The target is the ribosomal processing cysteine protease Prp, from the Terrabacteria group.

Target sequence: MINIKKKKNVITISGHANYRDKDDIVCASVSSIMYTSVNALLRFDEKSIEYMDDGNTVTIKVNKDDDITNTLIINMLSLFNELALKYKKNINFEMEEE

Starting minibinder sequence: DKFFDDFKKAFKKFADFLKKKGDDDEEIEKLFEELEELFEKAAKNEDVEAIIEANREILKMILKFES

The two are predicted to dock like this:
Amino acid sequence: MINIKKKKNVITISGHANYRDKDDIVCASVSSIMYTSVNALLRFDEKSIEYMDDGNTVTIKVNKDDDITNTLIINMLSLFNELALKYKKNINFEMEEE
Amino acid sequence: DKFFDDFKKAFKKFADFLKKKGDDDEEIEKLFEELEELFEKAAKNEDVEAIIEANREILKMILKFES
């Protein structure tokens, strides 16, 4: 099961380990959206986010509050929410209000 | 850079999985290559709207993959 959580300015994605099972499609979907969003954020401004991957949990800390950064983060989270609605047994998506 | 390389690896696994289920191997592969190029170009040009649209296209492909 993939757990995606947003607490204030920190987004965590856990269960992003390299699965070799038939459930890889859900993991690949989340990874594709996460990597392209992170790539875009860092190319616009390397200080927009901090990215950490310890092998089990990806942590994205949003450090800038500007239109470009917020738009890319909101877009990524919106896509994660759509995936979670489709794959309710495979993805847990939680957003906590600041 | 490395995040785009990681995207290409994850995206390729997804494309390979779709090819196993579909008869449109060549069309799927070509579409994935076009999306990879679109993302790289949009990111280099810092085109936020193009990146958003490309992400939406990826999501559409993923959601069509329902069993």
């Amino acid at each position: 099961m993939i757990n995606i959580k947003k607490k204030k300015n920190v987004i965590t994605i856990s269960g992003h380990a390299n699965y070799r099972d038939k459930d890889d499609i859900v993991c690949a979907s989340v990874s594709s959206i996460m990597y392209t969003s992170v790539n875009a954020l860092l190319r616009f401004d390397e200080k927009s986010i901090e990215y950490m991957d310890d092998g089990n949990t990806v942590t994205i800390k949003v450090n800038k509050d500007d239109d470009i950064t917020n738009t890319l983060i909101i877009n990524m989270l919106s896509l994660f929410n759509e995936l979670a609605l489709k794959y309710k047994k495979n993805i847990n998506f939680e957003m906590e209000e600041e | 850079d490395k995040f785009f390389d990681d995207f290409k690896k994850a995206f390729k696994k997804f494309a390979d999985f779709l090819k196993k289920k579909g008869d449109d191997d060549e069309e799927i592969e070509k579409l994935f290559e076009e999306l990879e190029e679109l993302f790289e170009k949009a990111a280099k040009n810092e085109d936020v709207e193009a990146i958003i649209e490309a992400n939406r296209e990826i999501l559409k492909m993923i959601l069509k993959f329902e069993s």

Every structure and every effect on binding described here comes from computation, not from an experiment.

## Candidate 1: V48G

V48G, in the binder's third helix, is flagged as a possible loss of predicted affinity. Neither the starting design nor this variant can be placed reliably on the target, so there are no contacts to compare. Glycine removes the side chain and tends to destabilize helices, either of which could contribute. The starting design remains the best design so far.

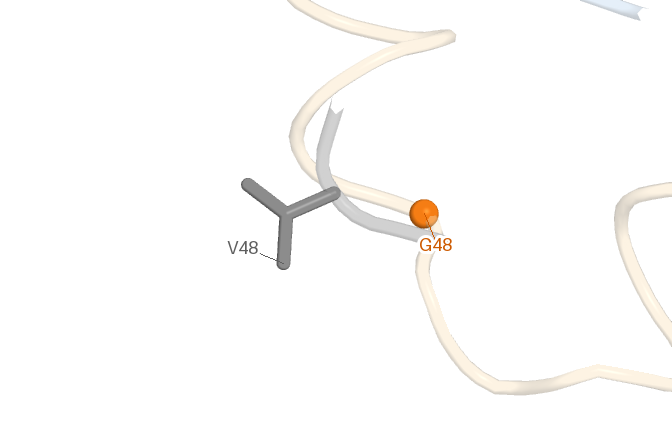
V48G, with the old binder laid onto the new pose and no target residue near enough to draw; close-ups show old side chains in gray, new ones in orange and target residues in blue. These views use one predicted model apiece and draw its polar contacts as dashes; a bond that most other predictions lack is treated as absent in the text.

## Candidate 2: F65Y

The F65Y variant of the binder is predicted to lose affinity. The change adds a hydroxyl to an aromatic ring near the end of the third helix. The binder's placement is uncertain with either residue, which leaves the loss unexplained, and F65 stays.

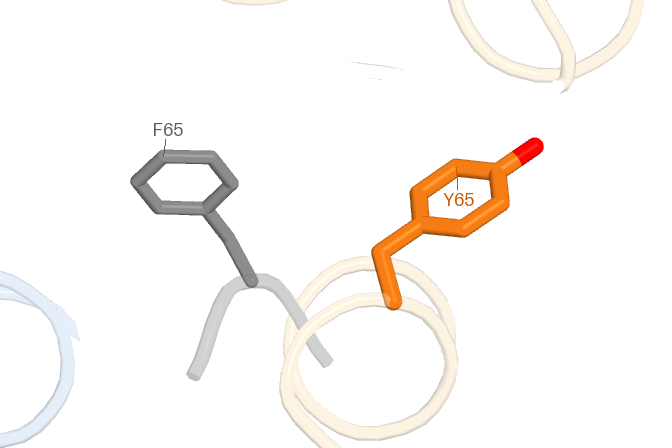
F65Y, with the old binder laid onto the new pose and no target residue in range.

## Candidate 3: F39E and K44V

For binding to the target, F39E and K44V together are computed to be detrimental. Both lie in the binder's second helix, where one trades a hydrophobic ring for a negative charge and the other trades a positive charge for a short, branched side chain. No dependable pose emerges, and the effects cannot be separated. Neither change is kept.

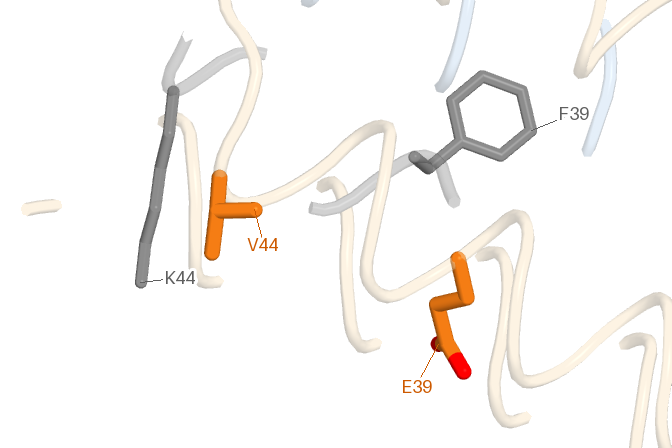
F39E and K44V, with the old binder laid onto the new pose and no target residue nearby.

## Candidate 4: F11Q

Predicted affinity for the F11Q variant goes down. A large hydrophobic residue in the binder's first helix becomes a polar one, which might weaken the packing between its helices. With the binding mode still unresolved, this is only a guess. The binder keeps F11.

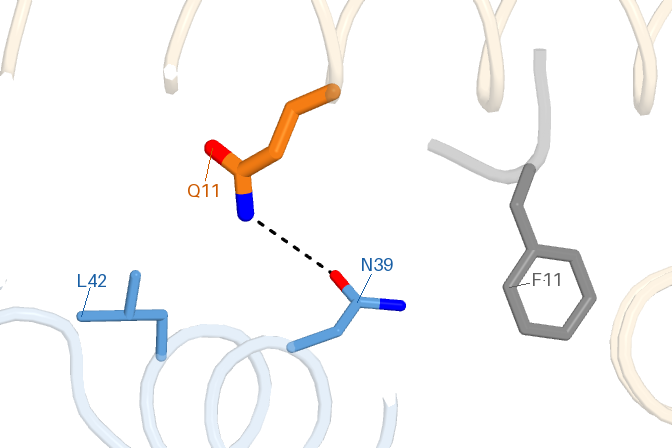
F11Q near target N39 and L42, with the old binder laid onto the new pose.

## Candidate 5: K44P

K44P draws a flag for a possible drop in modelled affinity. Proline lacks the backbone NH that helical hydrogen bonding needs, so it may distort the end of the binder's second helix. There is no trustworthy pose against which to check that idea, and the change is dropped.

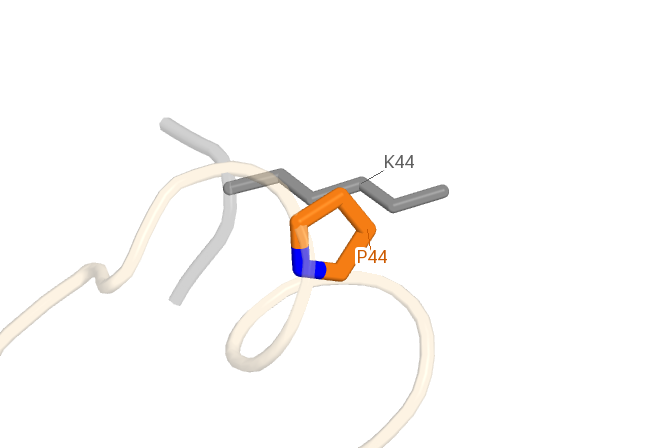
K44P, with the old binder laid onto the new pose and no target residue close enough to show.

## Candidate 6: E46P

The E46P variant is expected to lose affinity. This position lies in the loop between the binder's second and third helices, where proline removes a charge and restricts the backbone. The complex remains too uncertain to say whether either matters. The starting design is still the best design so far.

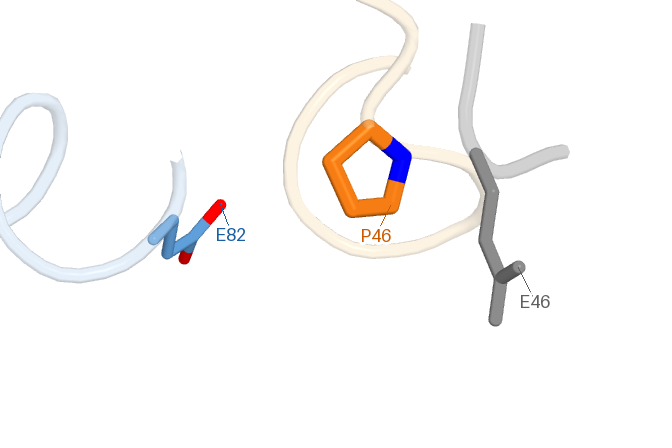
E46P near target E82, with the old binder laid onto the new pose.

## Candidate 7: F39L and F65M

The combination of F39L and F65M is predicted to be detrimental to binding. Aromatic rings in the binder's second and third helices give way to smaller side chains that are still hydrophobic. Without a settled pose, contacts cannot explain the result, and neither change can be singled out. Both phenylalanines stay.

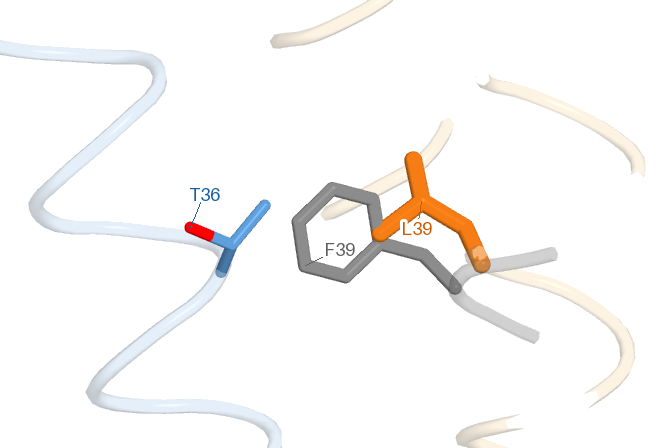
F39L, shown with target T36.

## Candidate 8: A43L

Predicted affinity for the A43L variant goes up. The binder now takes a well-defined position on the target, with the new leucine in its second helix resting against target A40 and R43. Leucine reaches much farther than alanine and suits a helix well. It plausibly supplies a hydrophobic anchor against the methyl group of target A40 and the nonpolar stem of target R43. This variant becomes the best design so far.

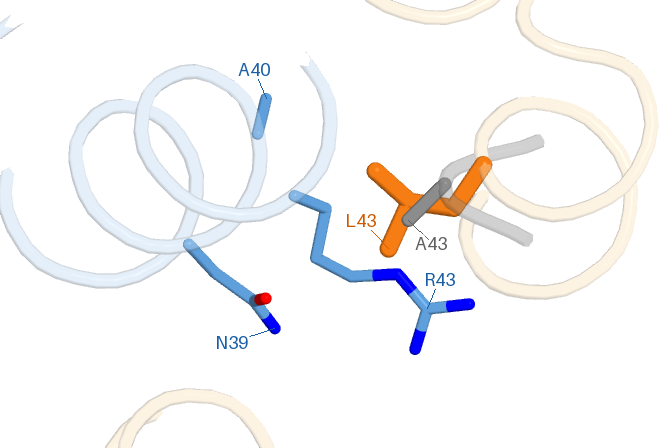
A43L, shown with target N39, A40 and R43.

## Candidate 9: L59R

L59R is flagged for a possible loss of computed affinity. In the best design so far, L59 of the binder's third helix lies against target L79, E82 and L83. With arginine there, the binder can no longer be placed with confidence. The nearby glutamate might seem to invite a positive charge, but the two target leucines make the patch largely hydrophobic, and burying a charge against them is probably costly. L59 is retained.

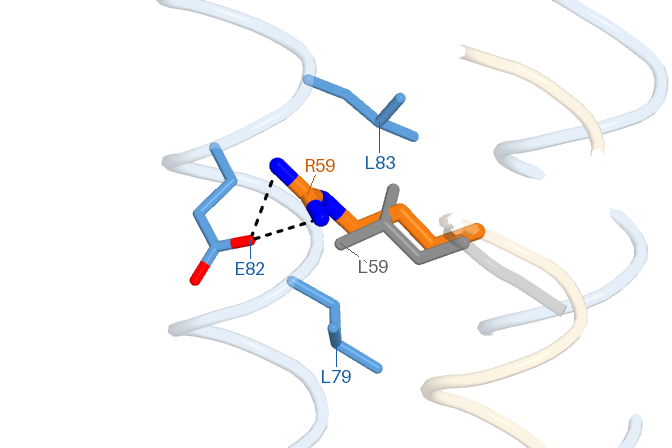
L59R, shown with target L79, E82 and L83.

## Candidate 10: I51F

The I51F variant is predicted to keep about the same affinity. In the binder's third helix, I51 contacts target A40 and F44. The larger phenylalanine keeps A40, gives up F44 and reaches target T36 and L72. Elsewhere, binder F7 picks up target S32 while binder A10 loses target Y35. The site seems to accept a bigger hydrophobic group, but the contacts are exchanged for no clear benefit, so I51 stays.

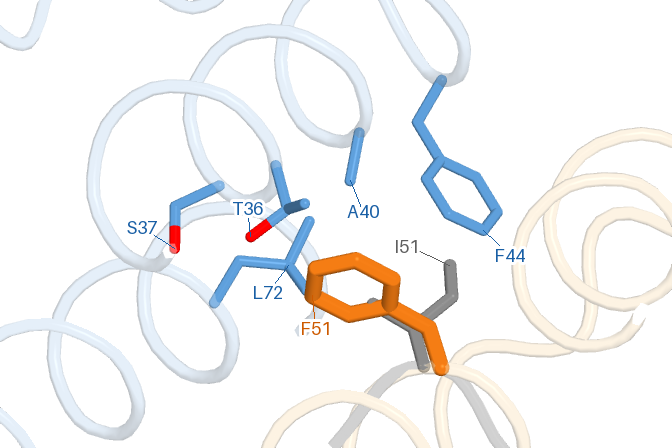
I51F, shown with target T36, S37, A40, F44 and L72.

## Candidate 11: I51K

For binding to the target, I51K is modelled as detrimental. The isoleucine's contacts with target A40 and F44 give way to an uncertain placement of the whole binder. Since phenylalanine is tolerated here, the likely problem is lysine's charge, which would have to shed water to sit on a nonpolar surface. The A43L design remains the best design so far.

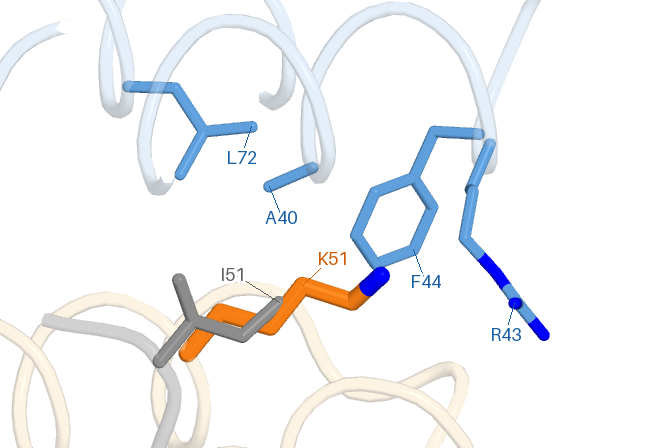
I51K laid onto the earlier design's pose, with target A40, R43, F44 and L72.

## Candidate 12: F14L

Predicted affinity for the F14L variant goes up sharply. In the binder's first helix, F14 touches target I25 and A28, whereas leucine keeps only I25. The gains appear elsewhere: binder F7 meets target S32, binder F11 forms a backbone hydrogen bond with that same serine, and binder L43 adds target N39.

The local contact alone would not suggest so large an improvement. One reading is that the ring is too bulky for this spot, and a smaller hydrophobic residue lets the rest of the binder settle more closely. F14L joins A43L in the best design so far.

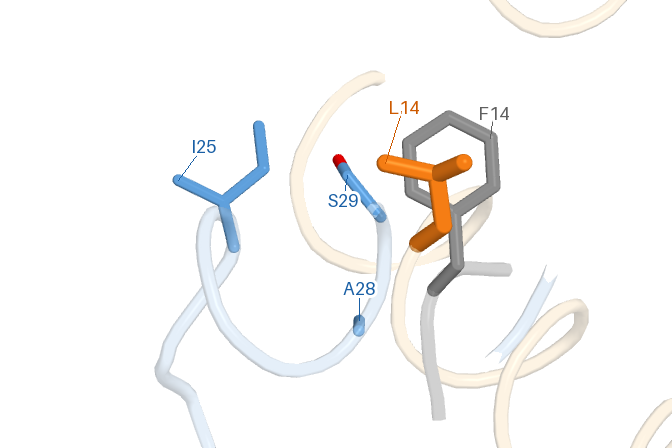
F14L, shown with target I25, A28 and S29.

## Candidate 13: R56E and L59R

R56E with L59R is flagged for a possible large loss of predicted affinity. Before these changes to the third helix, binder R56 forms a salt bridge with target E82, and binder L59 covers target L79, E82 and L83. Afterward, no reliable pose remains.

R56E puts a negative charge where the target already presents one, and L59R again brings a charge to a hydrophobic patch. L59R is unfavorable alone in an earlier background, but R56E has no separate test, so its share is unknown. Both are discarded.

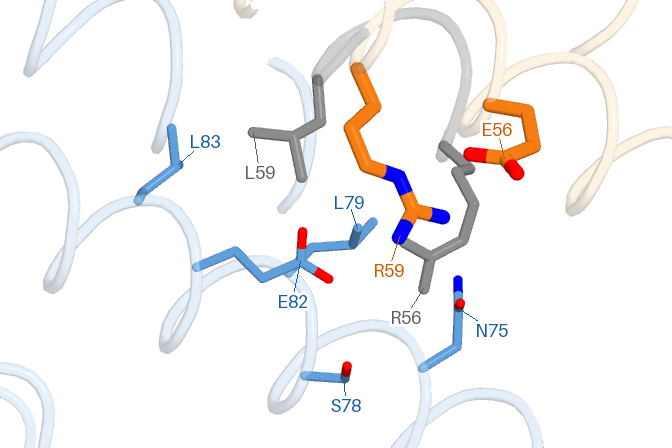
R56E and L59R laid onto the earlier design's pose, with target N75, S78, L79, E82 and L83.

## Candidate 14: A10P

The A10P variant is expected to hold roughly the same affinity. A10, in the binder's first helix, contacts target S31. Proline keeps that contact, adds target S32 and Y35, and makes a backbone hydrogen bond with S32.

Its neighbors rearrange too. Binder F3 gains a backbone hydrogen bond to target N39, binder F7 moves from target S32 to Y35, and binder D6 loses Y35. Binder F11 still touches target S32 but loses its hydrogen bond. These trades, perhaps along with the strain of a proline in a helix, appear to cancel. A10 stays.

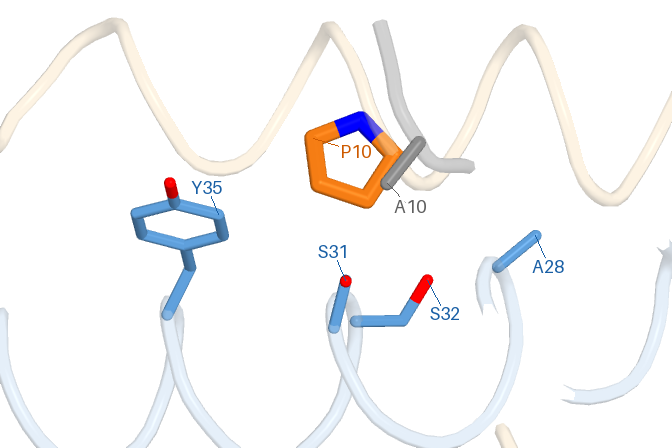
A10P, shown with target A28, S31, S32 and Y35.

## Candidate 15: N55L

N55L is computed to be detrimental to binding. N55, in the binder's third helix, hydrogen bonds to target T36 and leans on target L79. Leucine touches both, but its side chain cannot hydrogen bond. Binder F7 and F11 also lose their interactions with target S32, and binder L43 loses target N39, although binder A10 gains a backbone hydrogen bond to S32. Covering the threonine's hydroxyl without offering it a partner probably costs more than the hydrophobic contact returns. The change is not kept.

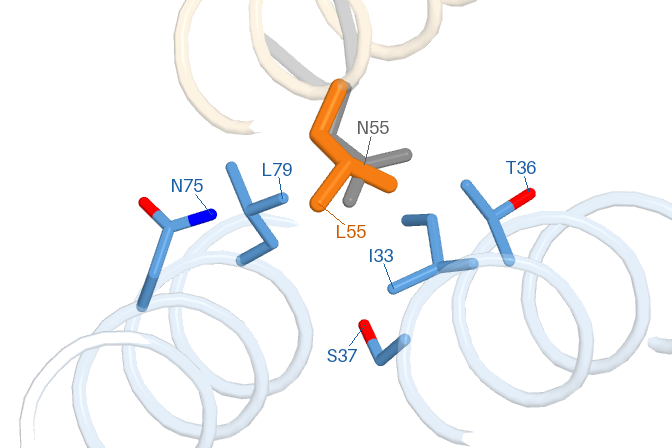
N55L, shown with target I33, T36, S37, N75 and L79.

## Candidate 16: N55Q and E66G

Predicted affinity goes up for the variant carrying N55Q and E66G. Glutamine keeps the amide of binder N55 and extends it by one carbon. It preserves the hydrogen bond to target T36 and the contact with target L79, while adding hydrogen bonds to target S37 and N75. Near the binder's C-terminus, E66 rests against target K86, whereas glycine only grazes target I25, K86 and Y87.

Elsewhere, binder L14 shifts from target I25 to A28, binder F39 meets target N39, and binder E46 forms a salt bridge with target R43. Binder F7 and F11 lose their interactions with target S32. The wider hydrogen bond network is an appealing explanation, but neither change is tested alone, so the gain belongs to the pair. Both enter the best design so far.

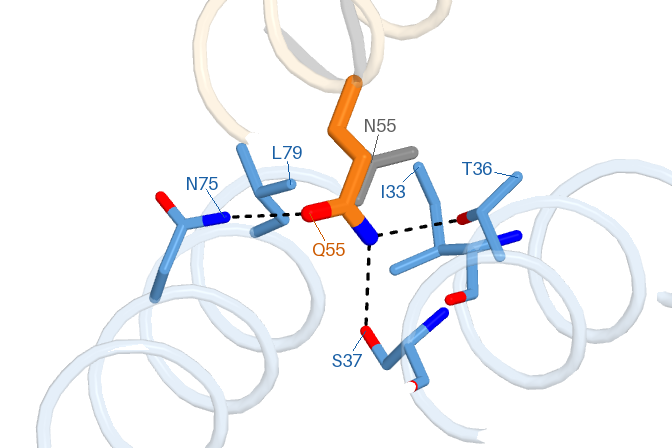
N55Q, shown with target I33, T36, S37, N75 and L79.

## Candidate 17: V48L

V48L is flagged as a possible gain in predicted affinity. Near the start of the binder's third helix, V48 contacts target F44 and I68. Leucine holds both and also reaches target L72, while binder I58 gains a contact with target I33. The longer side chain appears to fill this hydrophobic patch more completely. That fits the predicted loss with glycine at this position, though that variant has no reliable pose. V48L is added to the best design so far.

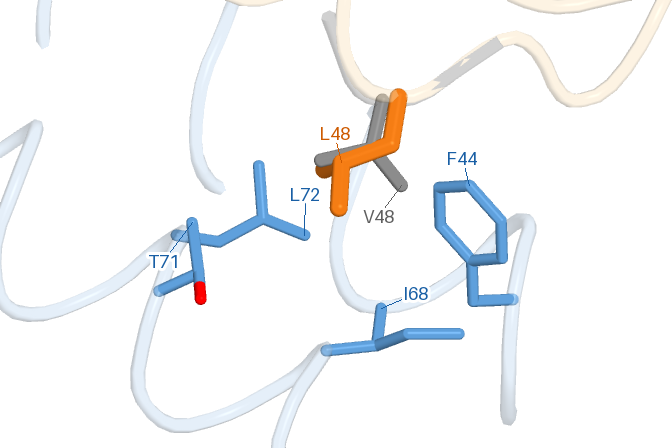
V48L, shown with target F44, I68, T71 and L72.

## Candidate 18: E46Y

The E46Y variant keeps about the same modelled affinity. From the binder's loop, E46 lies against target R43 and F44 and forms a salt bridge with the arginine. Tyrosine touches the same residues but gives up the salt bridge. Either that charge pair contributes little, as is common near solvent, or the aromatic ring makes up for it. With no clear gain, E46 remains.

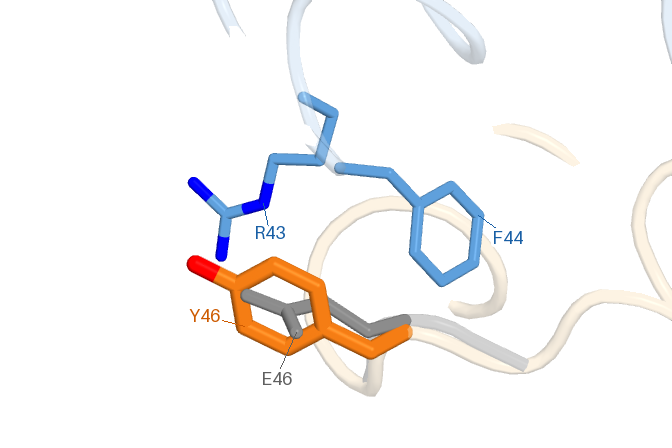
E46Y, shown with target R43 and F44.

## Candidate 19: K13W and L18D

For binding to the target, K13W with L18D is predicted to be strongly detrimental. Both lie in the binder's first helix. K13 only brushes target A28, while tryptophan spreads across target D23, D24, I25 and A28. L18 contacts target I25, while aspartate finds no lasting partner.

Binder F17, L48 and L59 gain contacts with target R20, T71 and S29, respectively. However, binder F3 and F4 lose their backbone hydrogen bonds to target N39, and binder A10 loses target S31. The bulky tryptophan may displace the helix, or the aspartate may remove a useful hydrophobic contact, and this candidate cannot distinguish the two. Neither change is kept.

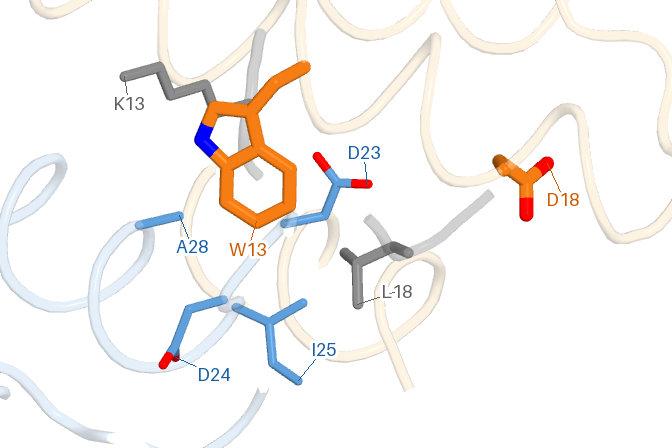
K13W and L18D, shown with target D23, D24, I25 and A28.

## What this target wants from a binder

The best design overall is candidate 17, which carries F14L, A43L, V48L, N55Q and E66G. It has a confidently modelled interface and is predicted to bind far better than the starting design.

Final sequence: DKFFDDFKKAFKKLADFLKKKGDDDEEIEKLFEELEELFEKALKNEDLEAIIEAQREILKMILKFGS

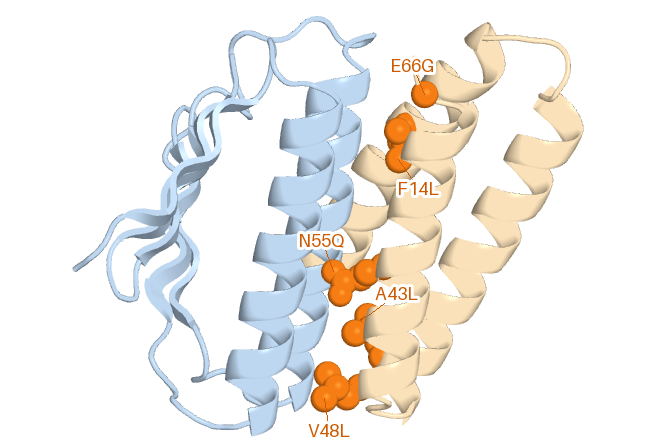
The final complex, with the target in pale blue, the binder in pale orange and the side chains that differ from the start as orange spheres.

The predictions favor hydrophobic side chains along the target's helices. Binder L43 sits against target N39 and A40, L48 against target F44, I68 and L72, and I51 against target A40 and F44. Farther along, binder L59 covers target L79, E82 and L83, supported by binder I58 on target I33 and binder I62 on target S29 and L83. Size appears to matter: leucine is preferred to smaller residues at binder positions 43 and 48, but to the larger phenylalanine at position 14, which faces target I25, A28 and S29.

Amid these contacts, the predictions favor a polar amide at binder position 55, where glutamine, introduced together with E66G, hydrogen bonds to target T36, S37 and N75. In the first helix, binder F3 lies against target Y35, V38, L42 and Y51, and both F3 and F4 make backbone hydrogen bonds to target N39, although neither position is varied here.

The predictions argue against positive charges at binder positions 51 and 59, leucine at 55, and the pairs R56E with L59R and K13W with L18D. Changes that mainly trade one interaction for another, such as I51F, A10P and E46Y, bring no expected advantage.